A glutamate on a loop, next to a strand bearing an arginine, marks one end of the binding site on the target, a YbjN domain-containing protein from Methanocorpusculum sp. The binder is a helical minibinder of 78 residues. All structures and outcomes here are computed, and none has been tested experimentally.

Target sequence: MTETDMERIITTIRRYFDRKLKYEHRFDEKNQVIYFSVNPPICELHFTGTMLTVTGEIIPAMGADEKNIREAALYLAHLNNYLKYGNLTINGEGCVAIVVHQNCRGMQDIPEEIIEDICQFMQATFFQFSGSIHDIILGFSDASAEIAQLKERENGQQE

Starting binder: GALREAERLAGHISFPITQLIKLADFYYELIKESEKEDLERVINSFLEEAGNIIKEIEELKEELEKAIKKVKEEIKES

Predicted complex (target, then binder):
């Protein structure tokens, strides 16, 4: 996979955002990064080697208590068992993100369906879990309480 | 019960505010880079996305008002 192949794929993705997916984007040509909004979150898309990496922010650096960061990490570890692809990540500062790695090795171009699926995954994951993660980071909840709440909803008793 | 829900809602408002700030930063840079013929579309996209976040803040305020009313009722019953 060549640098020219990667640049072609980035150009194709920009076309998808402009014509079919209707997401507003900014392009950093020097670094070959697309910044875009999936309403929400705000995302970044770029190549790391042959991997297309898409990152959507849930929690910024905000000085969270270390105890709450540990509780969020426990919750994220649980949630990651249920994700079809991609991961929720947390660092030592309490920054939480949605990350998708898409292998593009051997691709000359990328199908729109792959990009559409990544964008829908970013939106759905943010919608489903961002509030619970926020509550844990601020100390208003913990991992076991949020996991129990998820299990209640999976039992289908919310109708 | 009601006190915990009110505390959760009061803390929760910081989340959409942070998202609105990030959105405004993104669109500020995009507007600066946009050609004249694209400005109306870009500005309308910002207004729609910001409007969704503002609606979320308004809904949280309404839910907080309900939770506070329940807290006041529980205090009277104690």
């Amino acid at each position: 996979m060549t640098e020219t192949d990667m640049e072609r794929i980035i150009t194709t993705i920009r076309r998808y955002f402009d014509r079919k997916l209707k997401y507003e984007h900014r392009f950093d040509e020097k670094n070959q990064v697309i910044y875009f909004s999936v309403n929400p979150p705000i995302c970044e898309l770029h190549f790391t080697g042959t991997m297309l990496t898409v990152t959507g922010e849930i929690i910024p650096a905000m000085g969270a208590d270390e105890k709450n960061i540990r509780e969020a990490a426990l919750y994220l570890a649980h949630l990651n068992n249920y994700l079809k692809y991609g991961n929720l990540t947390i660092n030592g500062e309490g920054c939480v993100a949605i990350v998708v790695h898409q292998n593009c090795r051997g691709m000359q171009d990328i199908p729109e369906e792959i990009i559409e699926d990544i964008c829908q995954f970013m939106q759905a994951t943010f919608f489903q879990f961002s509030g619970s993660i926020h509550d844990i980071i601020l100390g208003f909840s913990d991992a076991s309480a949020e996991i129990a709440q998820l299990k209640e909803r999976e039992n289908g008793q919310q109708e | 019960g009601a006190l915990r829900e009110a505390e959760r809602l009061a803390g929760h408002i910081s989340f959409p505010i942070t998202q609105l700030i990030k959105l405004a930063d993104f669109y500020y840079e995009l507007i600066k880079e946009s050609e004249k013929e694209d400005l109306e579309r870009v500005i309308n996209s910002f207004l729609e996305e910001a409007g969704n976040i503002i609606k979320e803040i308004e809904e949280l305020k309404e839910e907080l008002e309900k939770a506070i009313k329940k807290v006041k009722e529980e205090i009277k019953e104690s």

That glutamate, target E24, is met by Y27 from the binder's first helix and by R41 and S45 from its second. The first helix continues across the target's strands and reaches target H134, D135 and F140. Every edit is to the binder, and each variant is compared with the parent sequence, the best design at that point.

The first variant, L30Q with V42D, is flagged as probably binding far more loosely than the parent sequence. In the parent, L30 rests against target E24 and R26, while V42 in the second helix grazes E24. The variant cannot be placed reliably. Lost nonpolar contact and a new acid near E24 are both plausible causes.

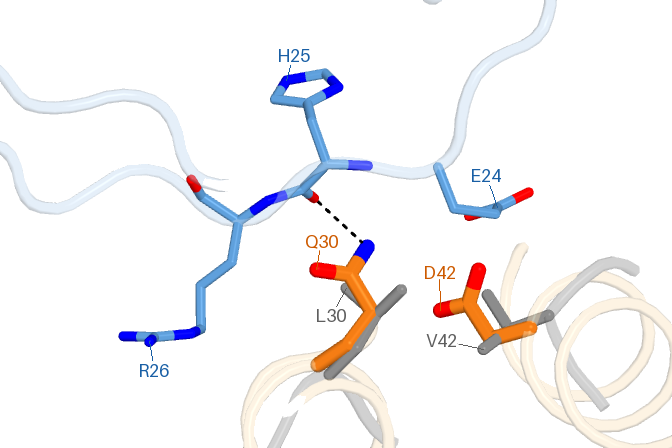
L30Q and V42D near target E24, H25 and R26, with old side chains in gray, new ones in orange and target residues in blue. The close-ups each come from a single predicted structure, whose polar contacts are dashed; some don't hold up in repeat predictions, and the text doesn't count them.

Modelling suggests that R8F, L30E and E49S together severely hinder recognition of the target. They remove R8's salt bridge to target D135, put an acid beside target E24 and shorten the second-helix side chain that hydrogen-bonds to target S37. No dependable pose emerges to tell these effects apart.

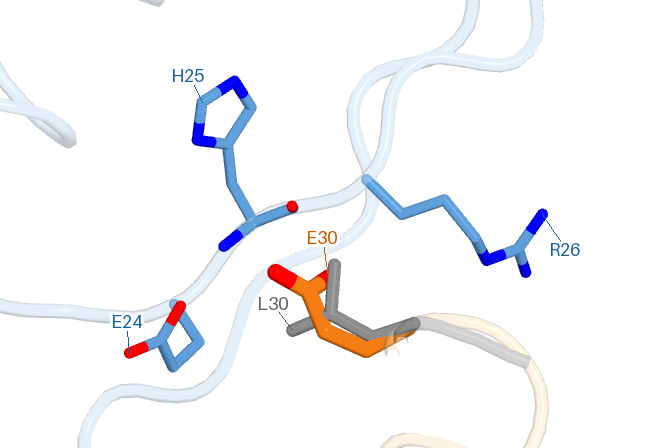
L30E beside target E24, H25 and R26.

Combining Q19Y, Y27H and V42W is predicted to disfavor binding strongly. In the parent, Q19 only brushes target I58 and F126, and Y27 and V42 lie by target E24. The variant's position on the target is uncertain, and no one edit can be blamed.

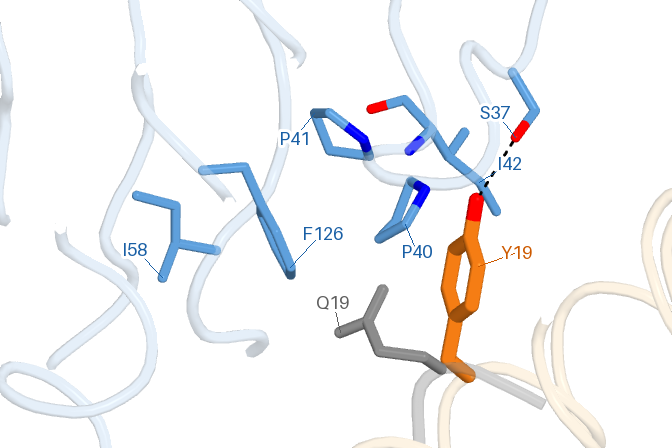
Q19Y among target S37, P40, P41, I42, I58 and F126.

Carrying Y27Q alone, the binder forms a much weaker predicted interaction. The tyrosine lies against target E24, whereas glutamine makes no lasting contact, and binder F26 and S45 lose their contact and hydrogen bond, respectively, with E24. The ring may help seat this whole region.

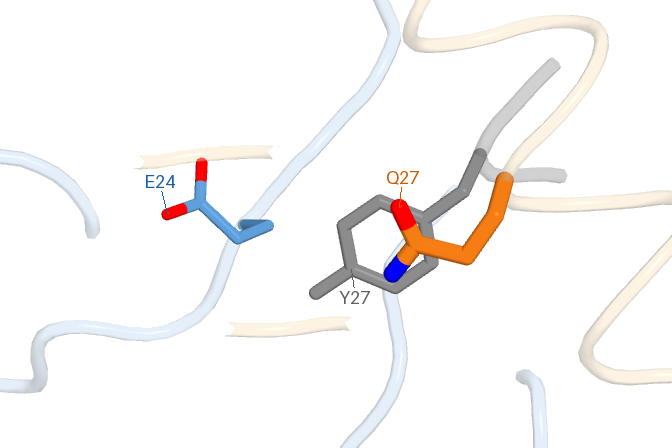
Y27Q next to target E24.

The binder with F15E and Y27L is expected to underperform the parent by a wide margin. F15, in the first helix, sits against target F126, S130 and H134, a largely uncharged patch that probably suits a carboxylate poorly. The ring at 27 is also gone, however, and no reliable pose is found.

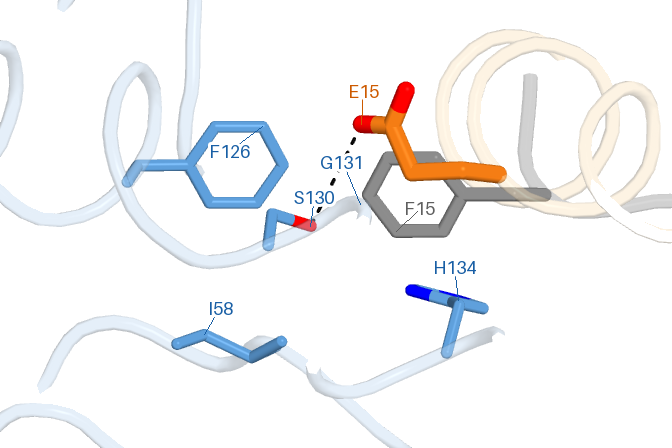
F15E facing target I58, F126, S130, G131 and H134.

It seems from the predictions that R8K, K22R and E49P are jointly inconsequential for binding. Arginine at 22 preserves the salt bridge to target E57. K8 gives up the bridge to target D135 and just reaches F140, while P49 still touches target N39 but loses the bond to S37. Those two lost interactions appear dispensable in this combination, and the parent stays.

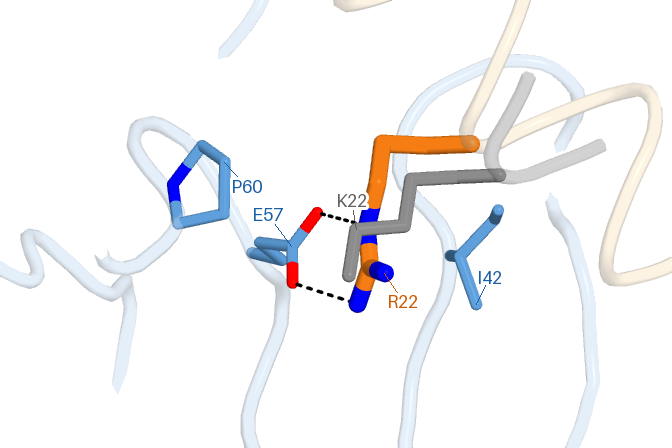
K22R with target I42, E57 and P60.

The pair F26M and L30I is flagged as probably tighter than the parent. F26 spreads over target E24, H25, R26, Y35, F36 and I42, whereas methionine touches only Y35 and F36. One turn along, isoleucine keeps leucine's contacts with target E24 and R26 and adds H25. A flexible chain beside a branched one may fit these strands more comfortably, even though binder E33 loses its salt bridge to target R26. Both edits are carried forward.

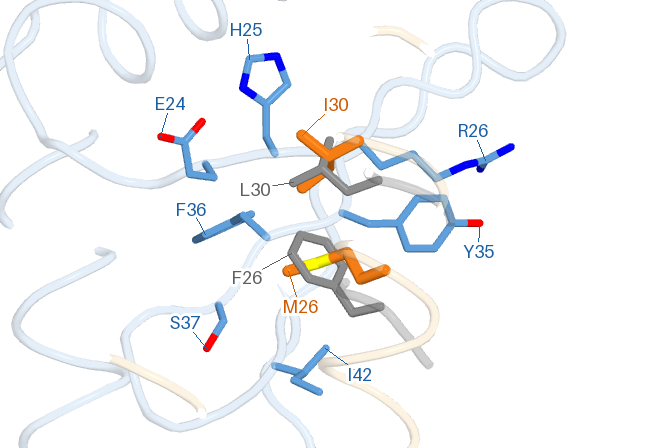
F26M and L30I against target E24, H25, R26, Y35, F36 and I42.

Our model suggests that R8H with E49S hinders recognition. Histidine still touches target F140 but replaces the salt bridge to D135 with a hydrogen bond, and serine turns the contact with target N39 into a hydrogen bond. These new bonds may not repay the lost charge at 8, though the two edits are not separated.

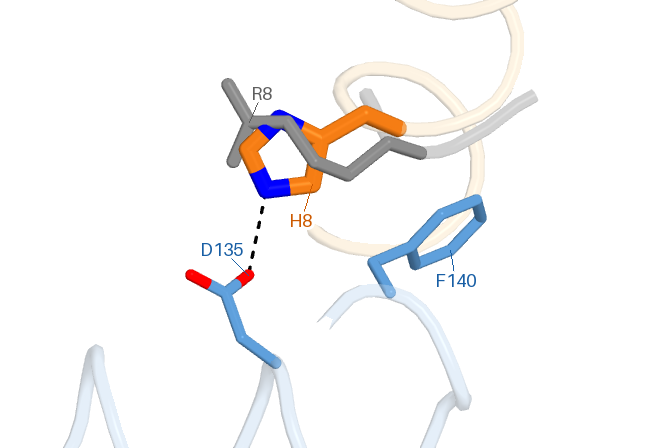
R8H beside target D135 and F140.

Within the first helix, R8Y and L23I together disfavor binding in the prediction. Tyrosine likewise trades the salt bridge for a hydrogen bond to target D135, and I23 meets target I42 more fully than leucine does. Binder R4 meanwhile loses its bond to the backbone of target G139. Again, a mostly neutral ring may be a poor substitute for a cation.

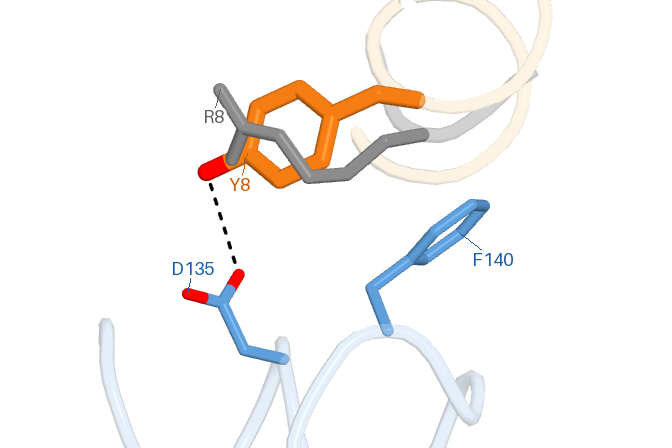
R8Y beside target D135 and F140.

Carrying Q19Y on its own, the binder forms a stronger computed interaction than the parent. Glutamine hardly reaches target P40, I42 and F126. Tyrosine lays its ring against P40 and I42 and hydrogen-bonds to target S37, apparently filling an underused nonpolar space while satisfying its hydroxyl. The edit is kept. Its earlier poor showing may therefore reflect the accompanying edits or the different parent.

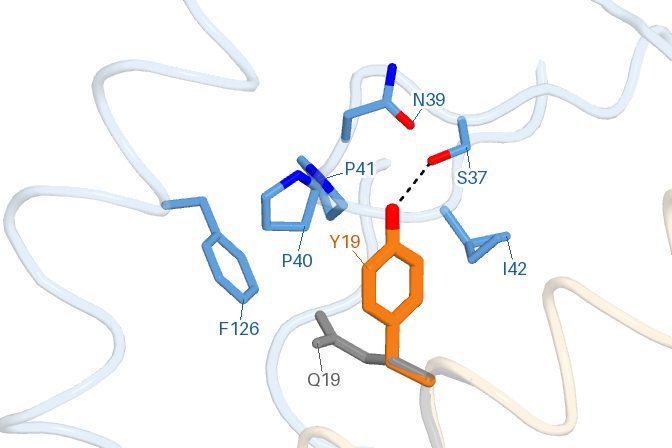
Q19Y among target S37, N39, P40, P41, I42 and F126.

The binder with M26F and E37K is predicted to underperform the parent. The restored ring adds target S37 and I42 to methionine's contacts with Y35 and F36, but binder Y19 loses its hydrogen bond to S37. Binder position 37 has no persistent target contact as either residue.

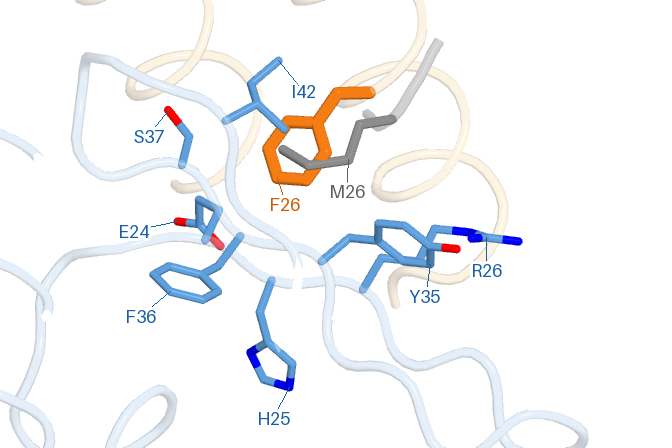
M26F over target Y35, F36, S37 and I42.

M26F by itself also seems unfavorable to predicted binding, so E37K is not needed to explain the preceding result. The ring makes the same added contacts, and this time Y19 keeps its hydrogen bond. The contacts do not account for the decline, although phenylalanine may simply be too rigid or bulky here.

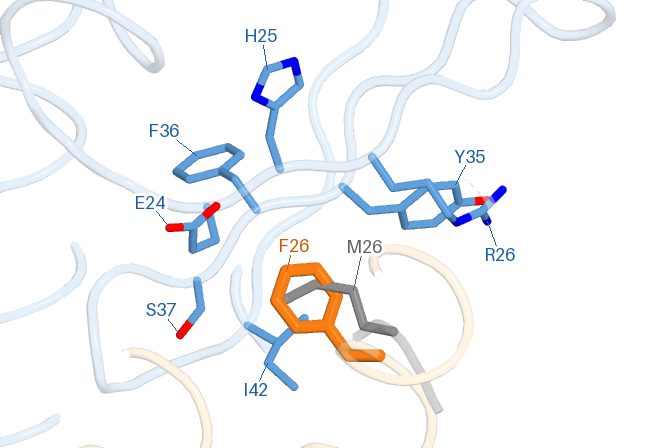
M26F alone, with target Y35, F36, S37 and I42.

M26F with I30V is flagged as probably looser than the parent. The ring touches target E24, Y35, F36 and S37, while valine, one carbon shorter than isoleucine, leaves E24 and only skims H25 and R26. Y19's bond to target S37 is lost too. Since M26F is already unfavorable in the model, valine's share is unclear.

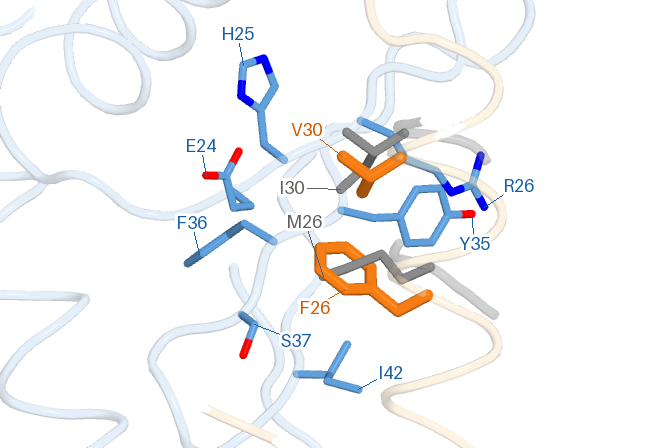
M26F and I30V near target E24, H25, R26, Y35, F36 and S37.

The model suggests that R8L hinders recognition. Leucine retains contact with target F140 but cannot form a salt bridge to D135. With the lysine variant tolerated and the histidine and tyrosine variants not, this single edit suggests that a positive charge is useful at 8.

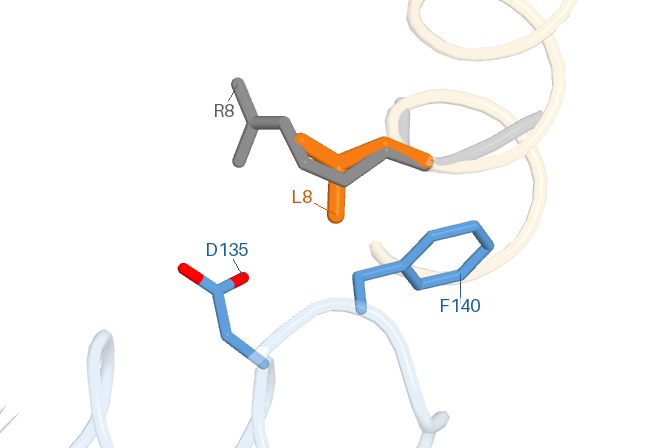
R8L beside target D135 and F140.

Together, E7L, H12N and E37K are computed to favor binding. Leucine at 7 lies against target F140 as glutamate does, but offers the ring a wholly nonpolar partner. Asparagine at 12 keeps histidine's hydrogen bond to target D135 while shedding its close packing with H134, D135 and L138. K37 remains clear of the target. The gain cannot be assigned to any one edit, and all three enter the parent sequence.

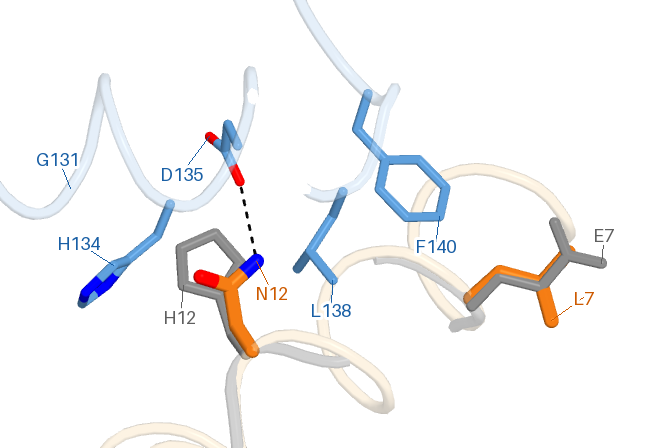
E7L and H12N with target G131, H134, D135, L138 and F140.

Carrying Y27H and R41Q, the binder forms a weaker predicted interaction. Both positions face target E24: the smaller histidine scarcely meets it, and glutamine reduces the salt bridge to a hydrogen bond. Either loss could matter, and a salt bridge gained between binder E33 and target R26 does not make up the difference.

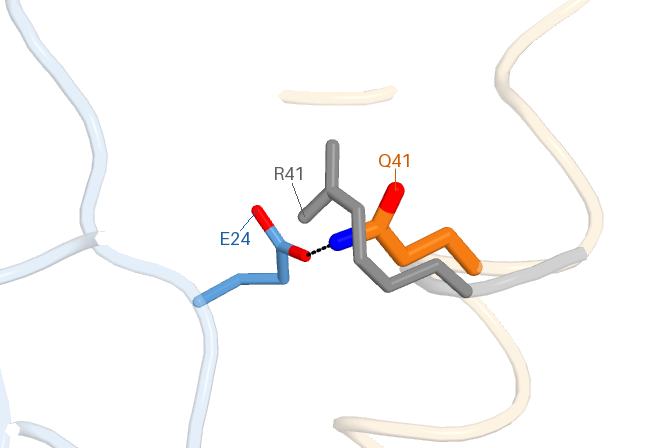
R41Q at target E24, with the old binder laid onto the new pose.

The binder with S34E is expected to fall far short of the parent. S34 lies in a binder loop and has no regular contact with the target, yet the variant yields no trustworthy pose. The contacts offer no explanation; a disturbed loop or repulsion from target E24 is conjecture.

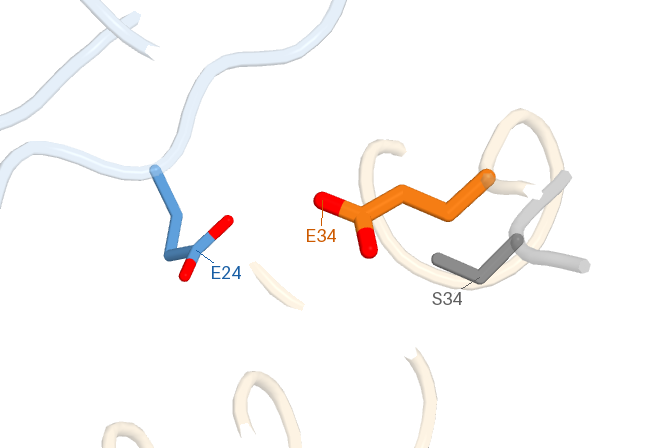
S34E and target E24, with the variant laid onto the earlier design's pose.

The best design overall carries E7L, H12N, Q19Y, F26M, L30I and E37K. It is predicted to bind far better than the starting binder, and its interface is modelled with confidence.

Final binder: GALREALRLAGNISFPITYLIKLADMYYEIIKESEKKDLERVINSFLEEAGNIIKEIEELKEELEKAIKKVKEEIKES

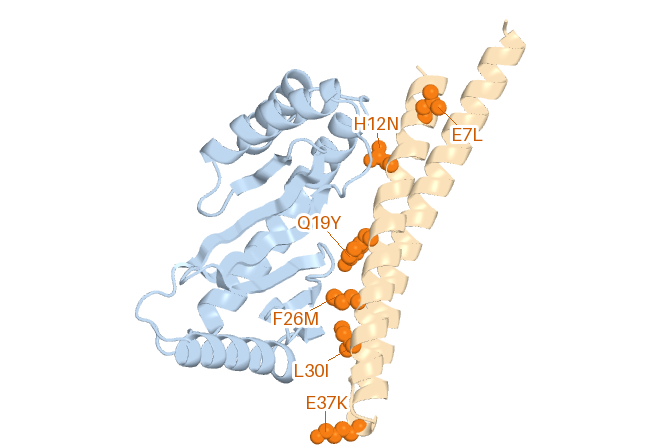
The final complex, with the target in pale blue, the binder in pale orange and side chains that differ from the start as orange spheres.

For this target, the predictions favor a long helix that matches charges and fits nonpolar surfaces without crowding them. Around target E24 they favor binder Y27, I30 and R41: an aromatic ring, a branched aliphatic chain and a cation. Along the middle they favor methionine at 26 over target Y35 and F36, tyrosine at 19 reaching target S37, P40 and I42, and a basic residue at 22 for target E57. Binder F15 ends up against target I59, M62, H134 and L138, although it is never varied alone. At the far end, the preferred design has a cation at 8 and a hydrogen-bonding residue at 12 for target D135, with R4 and L7 against target F140.

The single edits argue against glutamine at 27, leucine at 8, glutamate at 34 and, in the improved design, phenylalanine at 26, despite its broader contact. On the weaker evidence of combined edits, the predictions also discourage polar or acidic residues at 30, acids at 15 and 42, and loss of the charge at 41.